# Substitutions in a minibinder for a GNAT family N-acetyltransferase

The target is a GNAT family N-acetyltransferase from Gammaproteobacteria: MKPYACVGNMRLERLRGWTHLQLARSVGDITLNQHSFEIEEATSQTLTEFTALHAGAFHISPEHRQLSQASFAGLMSDERLKIYVLKAEGLVVAGALVYLASNGVAYLGTAATQKNARGLGYHRALISHRIQQAKKHGSFVIAATALPGSQSRRNLQRTGLVPCHTQALYRLADNGSMHLQERQLLAQSGQAD

The starting binder has 63 residues: MEELVGVDFFTPEQFNALSEKQKELIKEIAKAQYKIKGLEVTPEVYKTNDGELYVIIYTLKRI

Modelled complex:
Amino acid sequence: MKPYACVGNMRLERLRGWTHLQLARSVGDITLNQHSFEIEEATSQTLTEFTALHAGAFHISPEHRQLSQASFAGLMSDERLKIYVLKAEGLVVAGALVYLASNGVAYLGTAATQKNARGLGYHRALISHRIQQAKKHGSFVIAATALPGSQSRRNLQRTGLVPCHTQALYRLADNGSMHLQERQLLAQSGQAD
Amino acid sequence: MEELVGVDFFTPEQFNALSEKQKELIKEIAKAQYKIKGLEVTPEVYKTNDGELYVIIYTLKRI
């Protein structure tokens, strides 16, 4: 396995462990299943609950959790970003983000499910709900990224998304790269199982 | 100083099977993906020097 690639005068060095599949599908080609779960758009209170759940799912260190909270709060200022939470017995047990881009792309962003609540269909319901909202807002394509071996990838494909190509983070060898920025991008990627 | 970039990569068979509209859609999807992370991206398409891959390199800029 080659540790780098060359393009013109640039050298790209692959960063270990960060290869993902990009999946996509035309909105019109997806058939959505019904669910009876309580899913709602995040409020200030439920966003706080979701941010904590996300930090646990992505193993965000305690010292960075306040920054993660601020990051999610800042994202909510963009009206095209929607965060949905799923409640069971009055508690937020899962949540997920979608970006309804003005170009007609609906990008399924980060998702997290409480560790002890996995396997109950919550992630699939949040995928379906976000696609339903994308249809309502006039999106024409749904897209997401996932690790190839993940439950997130399986759930996305079961919903109808199709793997298209691979993506990863690299650094340019004749320029410095910021290792810290690399970790920040990884912490925000994908959907947690 | 090292510069961090996002990369979409394809075999030549995969890339050459894409229409120009599909190539543009892939770039637009990536723009939406990175926007969630607070990043604006500029896509550029390259073929690797050894000819084994096509890549789209996304230069990352914080918004």
């Amino acid at each position: 396995m080659k540790p780098y690639a060359c393009v013109g005068n640039m050298r790209l060095e692959r960063l270990r462990g960060w290869t993902h599949l990009q999946l996509a599908r035309s909105v019109g080609d997806i058939t959505l299943n019904q669910h009876s779960f309580e899913i709602e758009e995040a409020t200030s209170q439920t966003l706080t609950e979701f941010t904590a759940l996300h930090a646990g799912a992505f193993h965000i260190s305690p010292e960075h959790r306040q920054l993660s909270q601020a990051s999610f709060a800042g994202l909510m200022s963009d009206e095209r970003l929607k965060i949905y939470v799923l409640k069971a017995e009055g508690l937020v047990v899962a949540g997920a983000l979608v970006y309804l881009a003005s170009n007609g792309v609906a990008y399924l962003g980060t998702a997290a499910t409480q560790k002890n609540a996995r396997g109950l269909g919550y992630h699939r319901a949040l995928i379906s709900h976000r696609i339903q909202q994308a249809k309502k807002h006039g999106s024409f394509v749904i897209a997401a990224t996932a690790l190839p071996g993940s439950q997130s990838r399986r759930n996305l494909q079961r919903t109808g998304l199709v793997p298209c190509h691979t993506q990863a983070l690299y650094r340019l060898a004749d320029n410095g790269s910021m290792h810290l920025q690399e970790r920040q991008l990884l912490a925000q990627s994908g959907q947690a199982d | 100083m090292e510069e961090l970039v996002g990369v979409d990569f394809f075999t030549p068979e995969q890339f050459n099977a894409l229409s120009e509209k599909q190539k543009e859609l892939i770039k637009e999807i990536a723009k939406a993906q990175y926007k969630i992370k607070g990043l604006e991206v500029t896509p550029e398409v390259y073929k690797t020097n050894d000819g084994e891959l096509y890549v789209i390199i996304y230069t990352l800029k914080r918004i």

The site has two main parts. The binder's first strand pairs with the target strand around H165 to L172, while its second helix lies across a sheet bearing target Y99, V105 and Y107.

All structures here are computed, and the effect of each substitution is inferred from those models rather than measured. Each variant is built from, and compared with, the best design so far, called the incumbent.

## L60E

What happens when L60, in the binder's third strand, becomes glutamate?

Prediction: Binding is greatly reduced, and the incumbent stays. The leucine only grazes target L185, and the glutamate makes no lasting contact. Farther away, binder E3 loses its backbone hydrogen bond to target L172. The local contacts do not explain so large a drop.

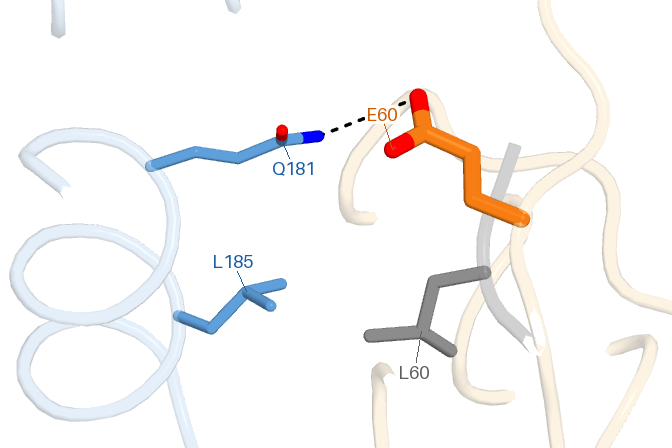
L60E near target Q181 and L185, with the old side chain gray, the new one orange and target residues blue. Throughout, dashed lines are the polar contacts of just the one model drawn; the description keeps to bonds found in a majority of the models.

## A32Y and I57Y

How does the binder respond to tyrosines at helix position 32 and third-strand position 57?

Prediction: The effect is strongly negative, so neither is kept. Binder A32 sits against target Y99 and V105, whereas Y32 retains only Y99. Binder Y57 adds target M10 to the isoleucine's contact with L12. The binder also shifts, perhaps to accommodate the bulk, though either ring could be responsible.

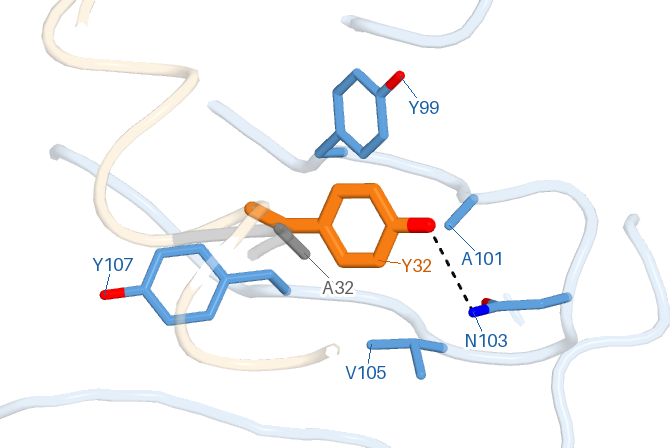
A32Y beside target Y99, V105 and Y107.

## I26L and A32E

What follows from pairing I26L with A32E in the second helix?

Prediction: Binding is sharply reduced, and the pair is dropped. The incumbent rests I26 on target H165 and A32 on target Y99 and V105. The variant cannot be placed reliably, so its contacts are unknown. A charge against that largely nonpolar patch could be costly, but the reshaped side chain at 26 may also contribute.

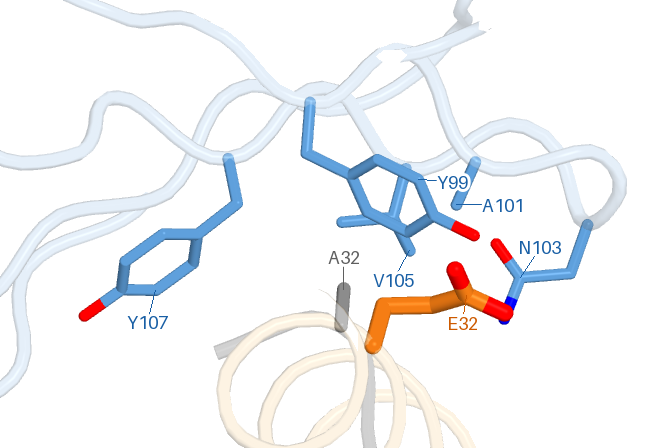
A32E near target Y99, V105 and Y107, with the variant laid onto the earlier design's pose.

## Q33W

What does tryptophan do in place of the binder's helix residue Q33?

Prediction: It has a large negative effect and is discarded. The glutamine hydrogen-bonds to target Q22, Y107 and Q167, while the variant has no trustworthy docked arrangement. A broad, rigid ring probably cannot fit among these polar partners and satisfy them.

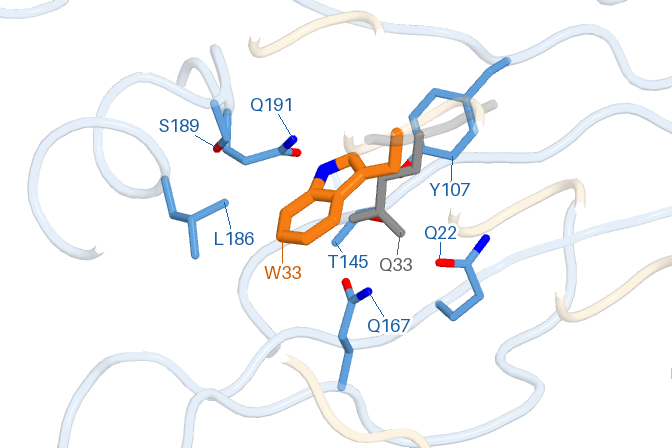
Q33W among target Q22, Y107, T145 and Q167.

## D8H

How does histidine compare with aspartate at position 8 of the binder's first strand?

Prediction: Binding is reduced, so D8 remains. Both residues hydrogen-bond to target H165 and Q167, and histidine also leans against Q167. However, binder Q33 loses its bond to target Y107, and binder V5 its contact with target L172. The larger side chain may disturb the surrounding fit.

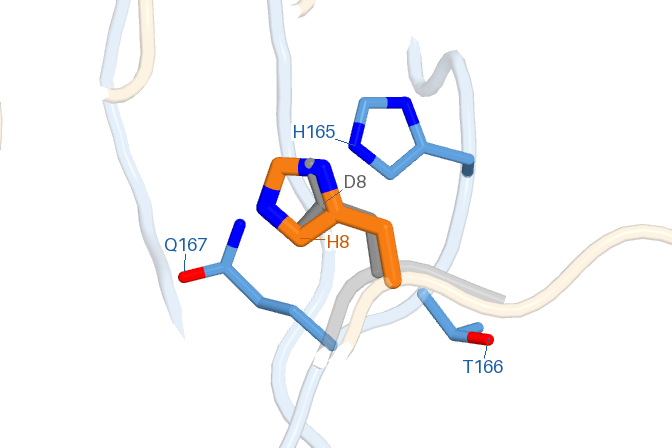
D8H beside target H165, T166 and Q167.

## E3D

What comes of shortening E3, in the binder's opening loop, to aspartate?

Prediction: Binding is improved, and this variant becomes the incumbent. Either residue touches target L172 and hydrogen-bonds to it through the backbone. Neighboring binder E2 moves away from the like charge of target E13, but also stops resting on target R171. Relief of repulsion might help, although the contacts at position 3 offer no explanation.

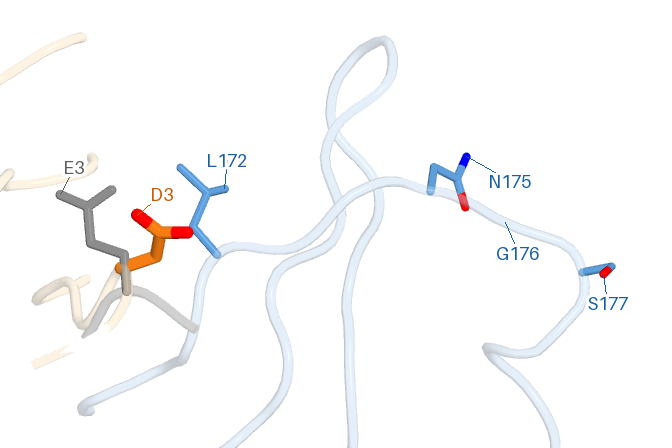
E3D near target L172, N175 and G176.

## Q33R and K35A

What is the result of combining Q33R and K35A on the binder's second helix?

Prediction: Binding is essentially unchanged, and the incumbent holds. Arginine preserves the hydrogen bonds to target Q22 and Q167 and lies against Y107 without bonding to it. Alanine touches target Y99, as lysine does, while binder D8 loses its bond to target Q167. A flexible polar residue seems tolerable at 33, though the two substitutions could offset each other.

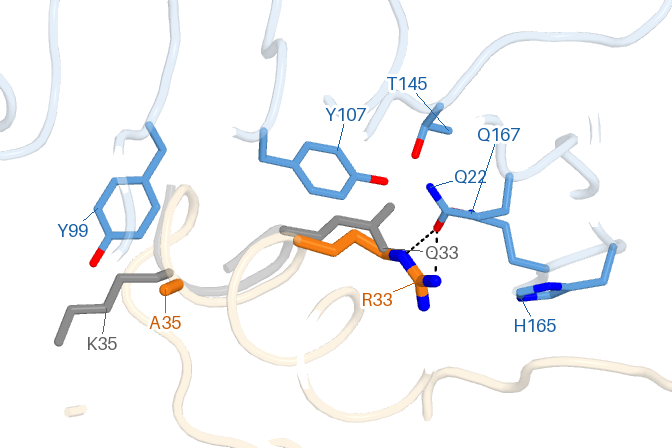
Q33R and K35A with target Q22, Y99, Y107 and Q167.

## V5A and I29V

What if the binder's strand residue V5 and helix residue I29 both become smaller?

Prediction: A steep reduction in binding rules out the pair. A5 keeps its backbone bond to target Y170, but its side chain touches L172 instead of Y170. V29 retains target V105, Y107 and A143 and no longer reaches Q22. Binder A32 also loses target V105. Looser packing is a plausible cause, with neither substitution singled out.

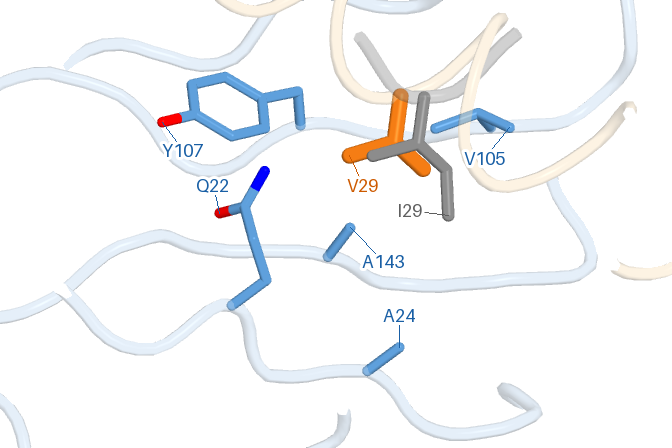
I29V facing target Q22, V105, Y107 and A143.

## D8E

How does lengthening the binder's D8 to glutamate affect the interface?

Prediction: The effect is negative, and aspartate stays. Glutamate keeps the hydrogen bonds to target H165 and Q167 and presses against Q167, while binder I29 and Q33 lose a contact and a hydrogen bond, respectively, with target Y107. Together with D8H, this suggests that a short side chain suits the spot where the binder's strand and helix meet the target.

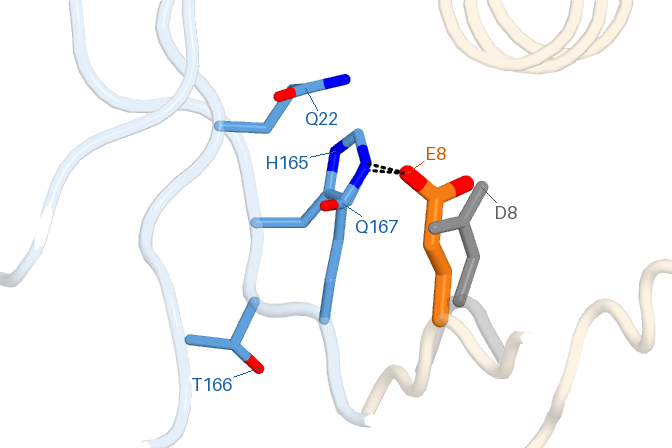
D8E beside target Q22, H165 and Q167.

## Y46H

What happens when histidine replaces Y46 in the binder's second strand?

Prediction: The effect is neutral, so tyrosine is retained. The smaller ring touches target V7 but no longer M10, and binder I57 leaves target L12. Meanwhile, binder M1 gains contact with target E182. Either these changes balance or the lost packing matters little.

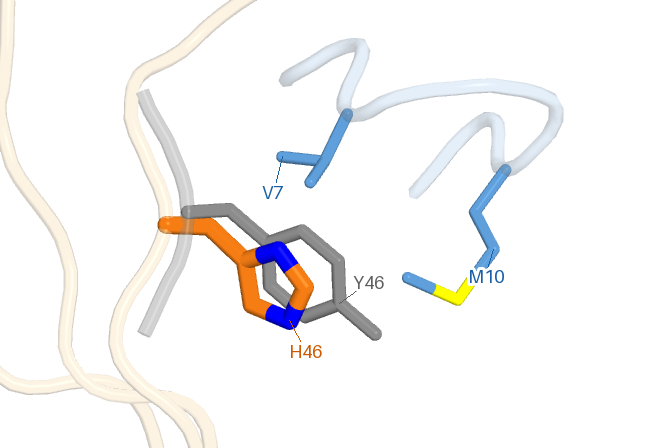
Y46H next to target V7 and M10.

## V5F

What does phenylalanine do at position 5 of the binder's first strand?

Prediction: It leaves binding about the same and is not adopted. The backbone bond to target Y170 persists, while the side chain trades Y170 for L12 and L172. Binder I57 switches from target L12 to V7. The ring appears to exchange one hydrophobic contact for others of similar value.

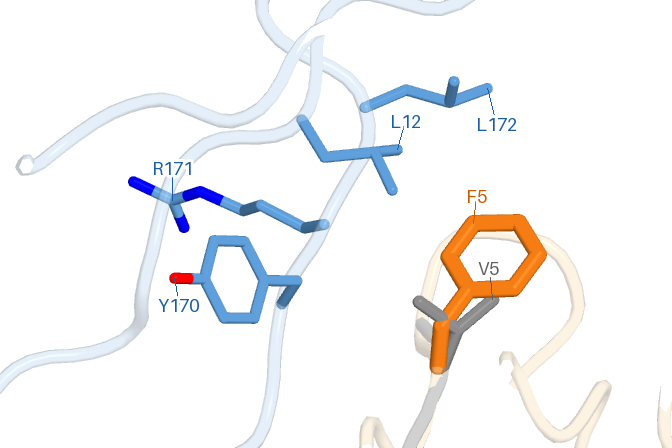
V5F among target L12, Y170 and L172.

## E2S

What changes when E2, in the binder's opening loop, becomes serine?

Prediction: Binding is effectively unchanged, and E2 stays. Neither the incumbent's glutamate nor the serine holds a persistent contact with the target, which probably explains why removing the charge matters so little.

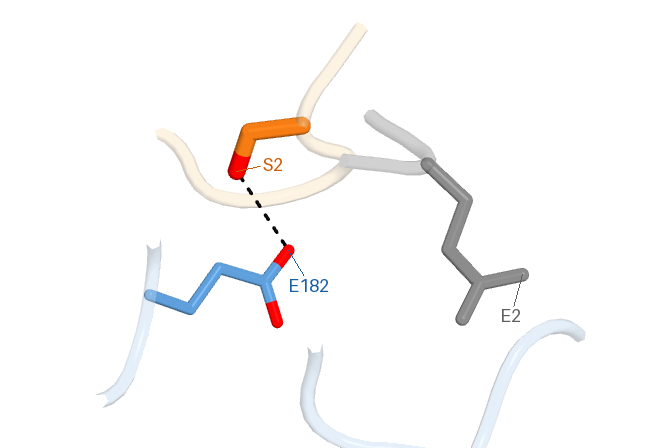
E2S near target E182, with the old binder laid onto the new pose.

## G6Y

How does the binder's first strand respond to tyrosine in place of G6?

Prediction: Binding is reduced, and the substitution is set aside. Glycine only brushes target A168 and L169, whereas tyrosine lies against Q167 and L169. In the helix, binder A32 loses target V105 and binder Q33 its bond to target Y107. A bulky ring may gain local contact at the expense of the helix's seating.

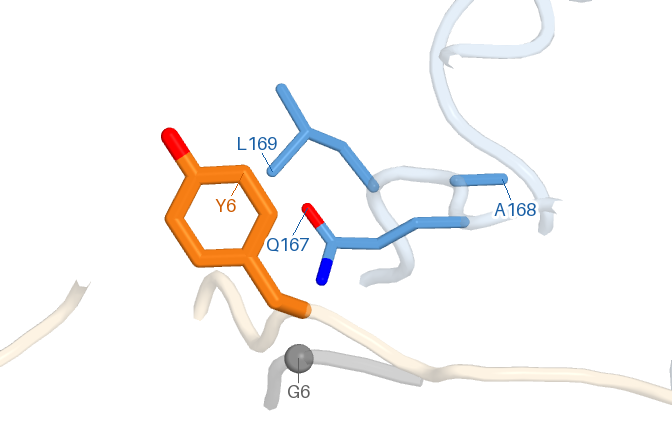
G6Y alongside target Q167, A168 and L169.

## V5F and L25K

What happens when V5F is combined with L25K in the binder's second helix?

Prediction: Binding is about unchanged, leaving the incumbent in place. F5 again trades side-chain contact with target Y170 for L12 and L172. Binder L25 only skims target V105 and V141, and lysine finds no stable partner. Binder Q33 also loses its bond to target Q22. Since V5F alone is neutral, position 25 seems to contribute little.

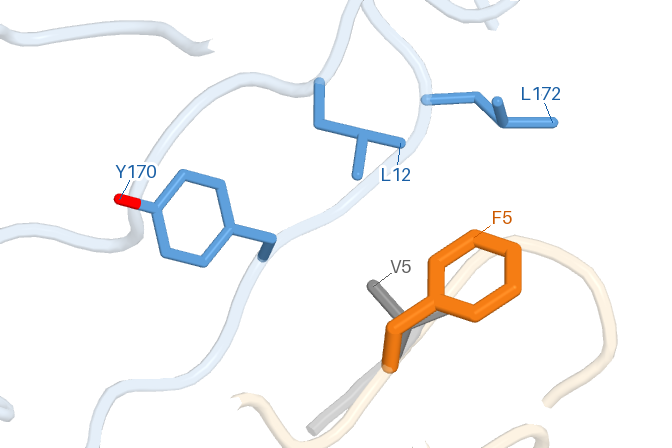
V5F with target L12, Y170 and L172.

## F10D

What is the effect of turning F10, in the binder's first strand, into aspartate?

Prediction: It is heavily negative, so phenylalanine remains. The ring rests against target H165, a contact aspartate does not maintain. The binder shifts, and its D3 and V5 lose their backbone bonds to target L172 and Y170. F10 may therefore help hold the whole strand in position.

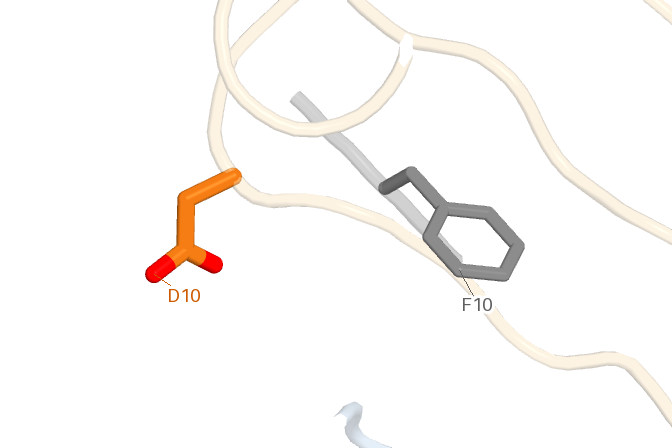
F10D with the old binder laid onto the new pose and no target residue close enough to be drawn.

## L4I

How does isoleucine compare with L4 in the binder's first strand?

Prediction: Binding is reduced, and leucine is kept. Isoleucine preserves the contact with target L15 and adds L169, while binder Q33 swaps its hydrogen bond from target Y107 to T145. Branching nearer the backbone might alter the fit, but the contacts give no clear reason.

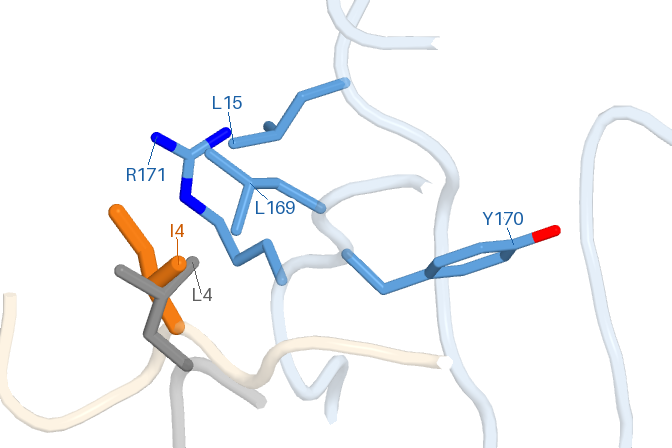
L4I near target L15, L169 and R171.

## F9E

What follows when the binder's first-strand residue F9 becomes glutamate?

Prediction: The effect is positive, and this variant takes over as the incumbent. Phenylalanine lies against target T166 and Q167. Glutamate keeps the backbone bond to T166, forms a salt bridge with target R14, and adds hydrogen bonds to T166 and Y170. Binder D3 also gains a salt bridge with target R171, though binder L4 leaves target L15. The carboxylate likely suits the nearby positive charge and hydroxyl groups better than a nonpolar ring does.

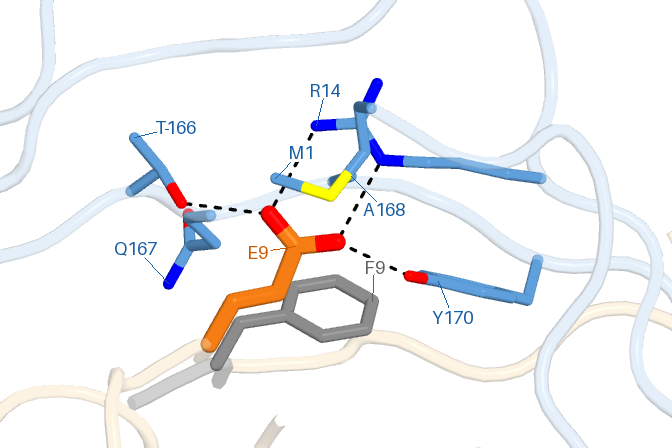
F9E among target R14, T166 and Y170.

## D3N and G6A

What results from D3N in the binder's opening loop together with G6A in its first strand?

Prediction: Binding is improved, and both are carried forward. Asparagine gives up the salt bridge to target R171, keeps the backbone bond to L172 and touches N175. Alanine, like glycine, makes only glancing contact with target A168 and L169. It might stiffen the strand without tyrosine's bulk, but the contacts do not explain the gain, and neither substitution can be credited alone.

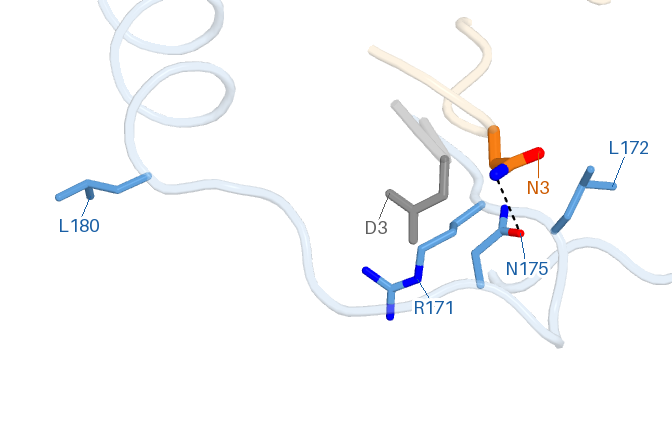
D3N near target R171, L172 and N175.

## The final design

The best design carries E3N, G6A and F9E relative to the start: MENLVAVDEFTPEQFNALSEKQKELIKEIAKAQYKIKGLEVTPEVYKTNDGELYVIIYTLKRI

Its predicted binding is greatly improved over the starting binder's, and its interface is modelled with confidence.

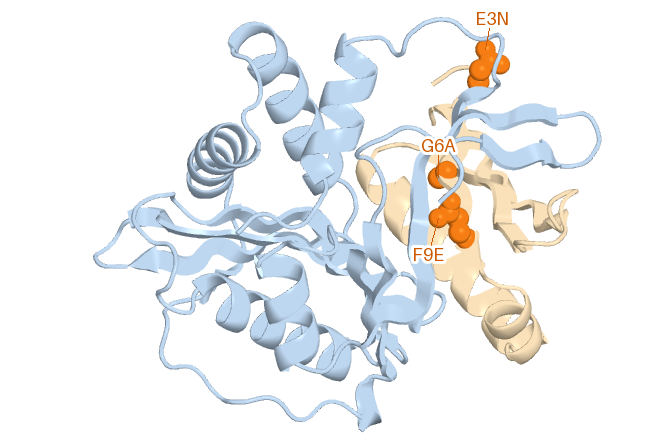
The final complex, with the target pale blue, the binder pale orange and side chains that differ from the start as orange spheres.

## What this target wants from a binder

The predictions favor a binder whose residues 3, 5, 7 and 9 pair through the backbone with target L172, Y170, A168 and T166. Along that stretch they favor a short acid at 8 for target H165 and Q167, glutamate at 9 for target R14, and phenylalanine at 10 against target H165. Leucine is preferred to isoleucine at 4, and valine or phenylalanine serves at 5. Asparagine at 3 and alanine at 6 are favored as a pair.

On the helix, the preferred models seat binder I29, A32 and I36 across the target patch formed by Y99, V105 and Y107. Position 33 appears to need a flexible hydrogen-bonding side chain that reaches target Q22 and Q167. Binder positions 2, 25, 35 and 46 look more forgiving.

The predictions disfavor tryptophan at 33, tyrosine at 6, larger residues at 8, and acids replacing F10 or L60. They also argue against shrinking positions 5 and 29 together and, from paired substitutions only, against bulk or charge at 32. Added contact is not enough by itself: several variants touch more of the target locally yet have reduced predicted binding.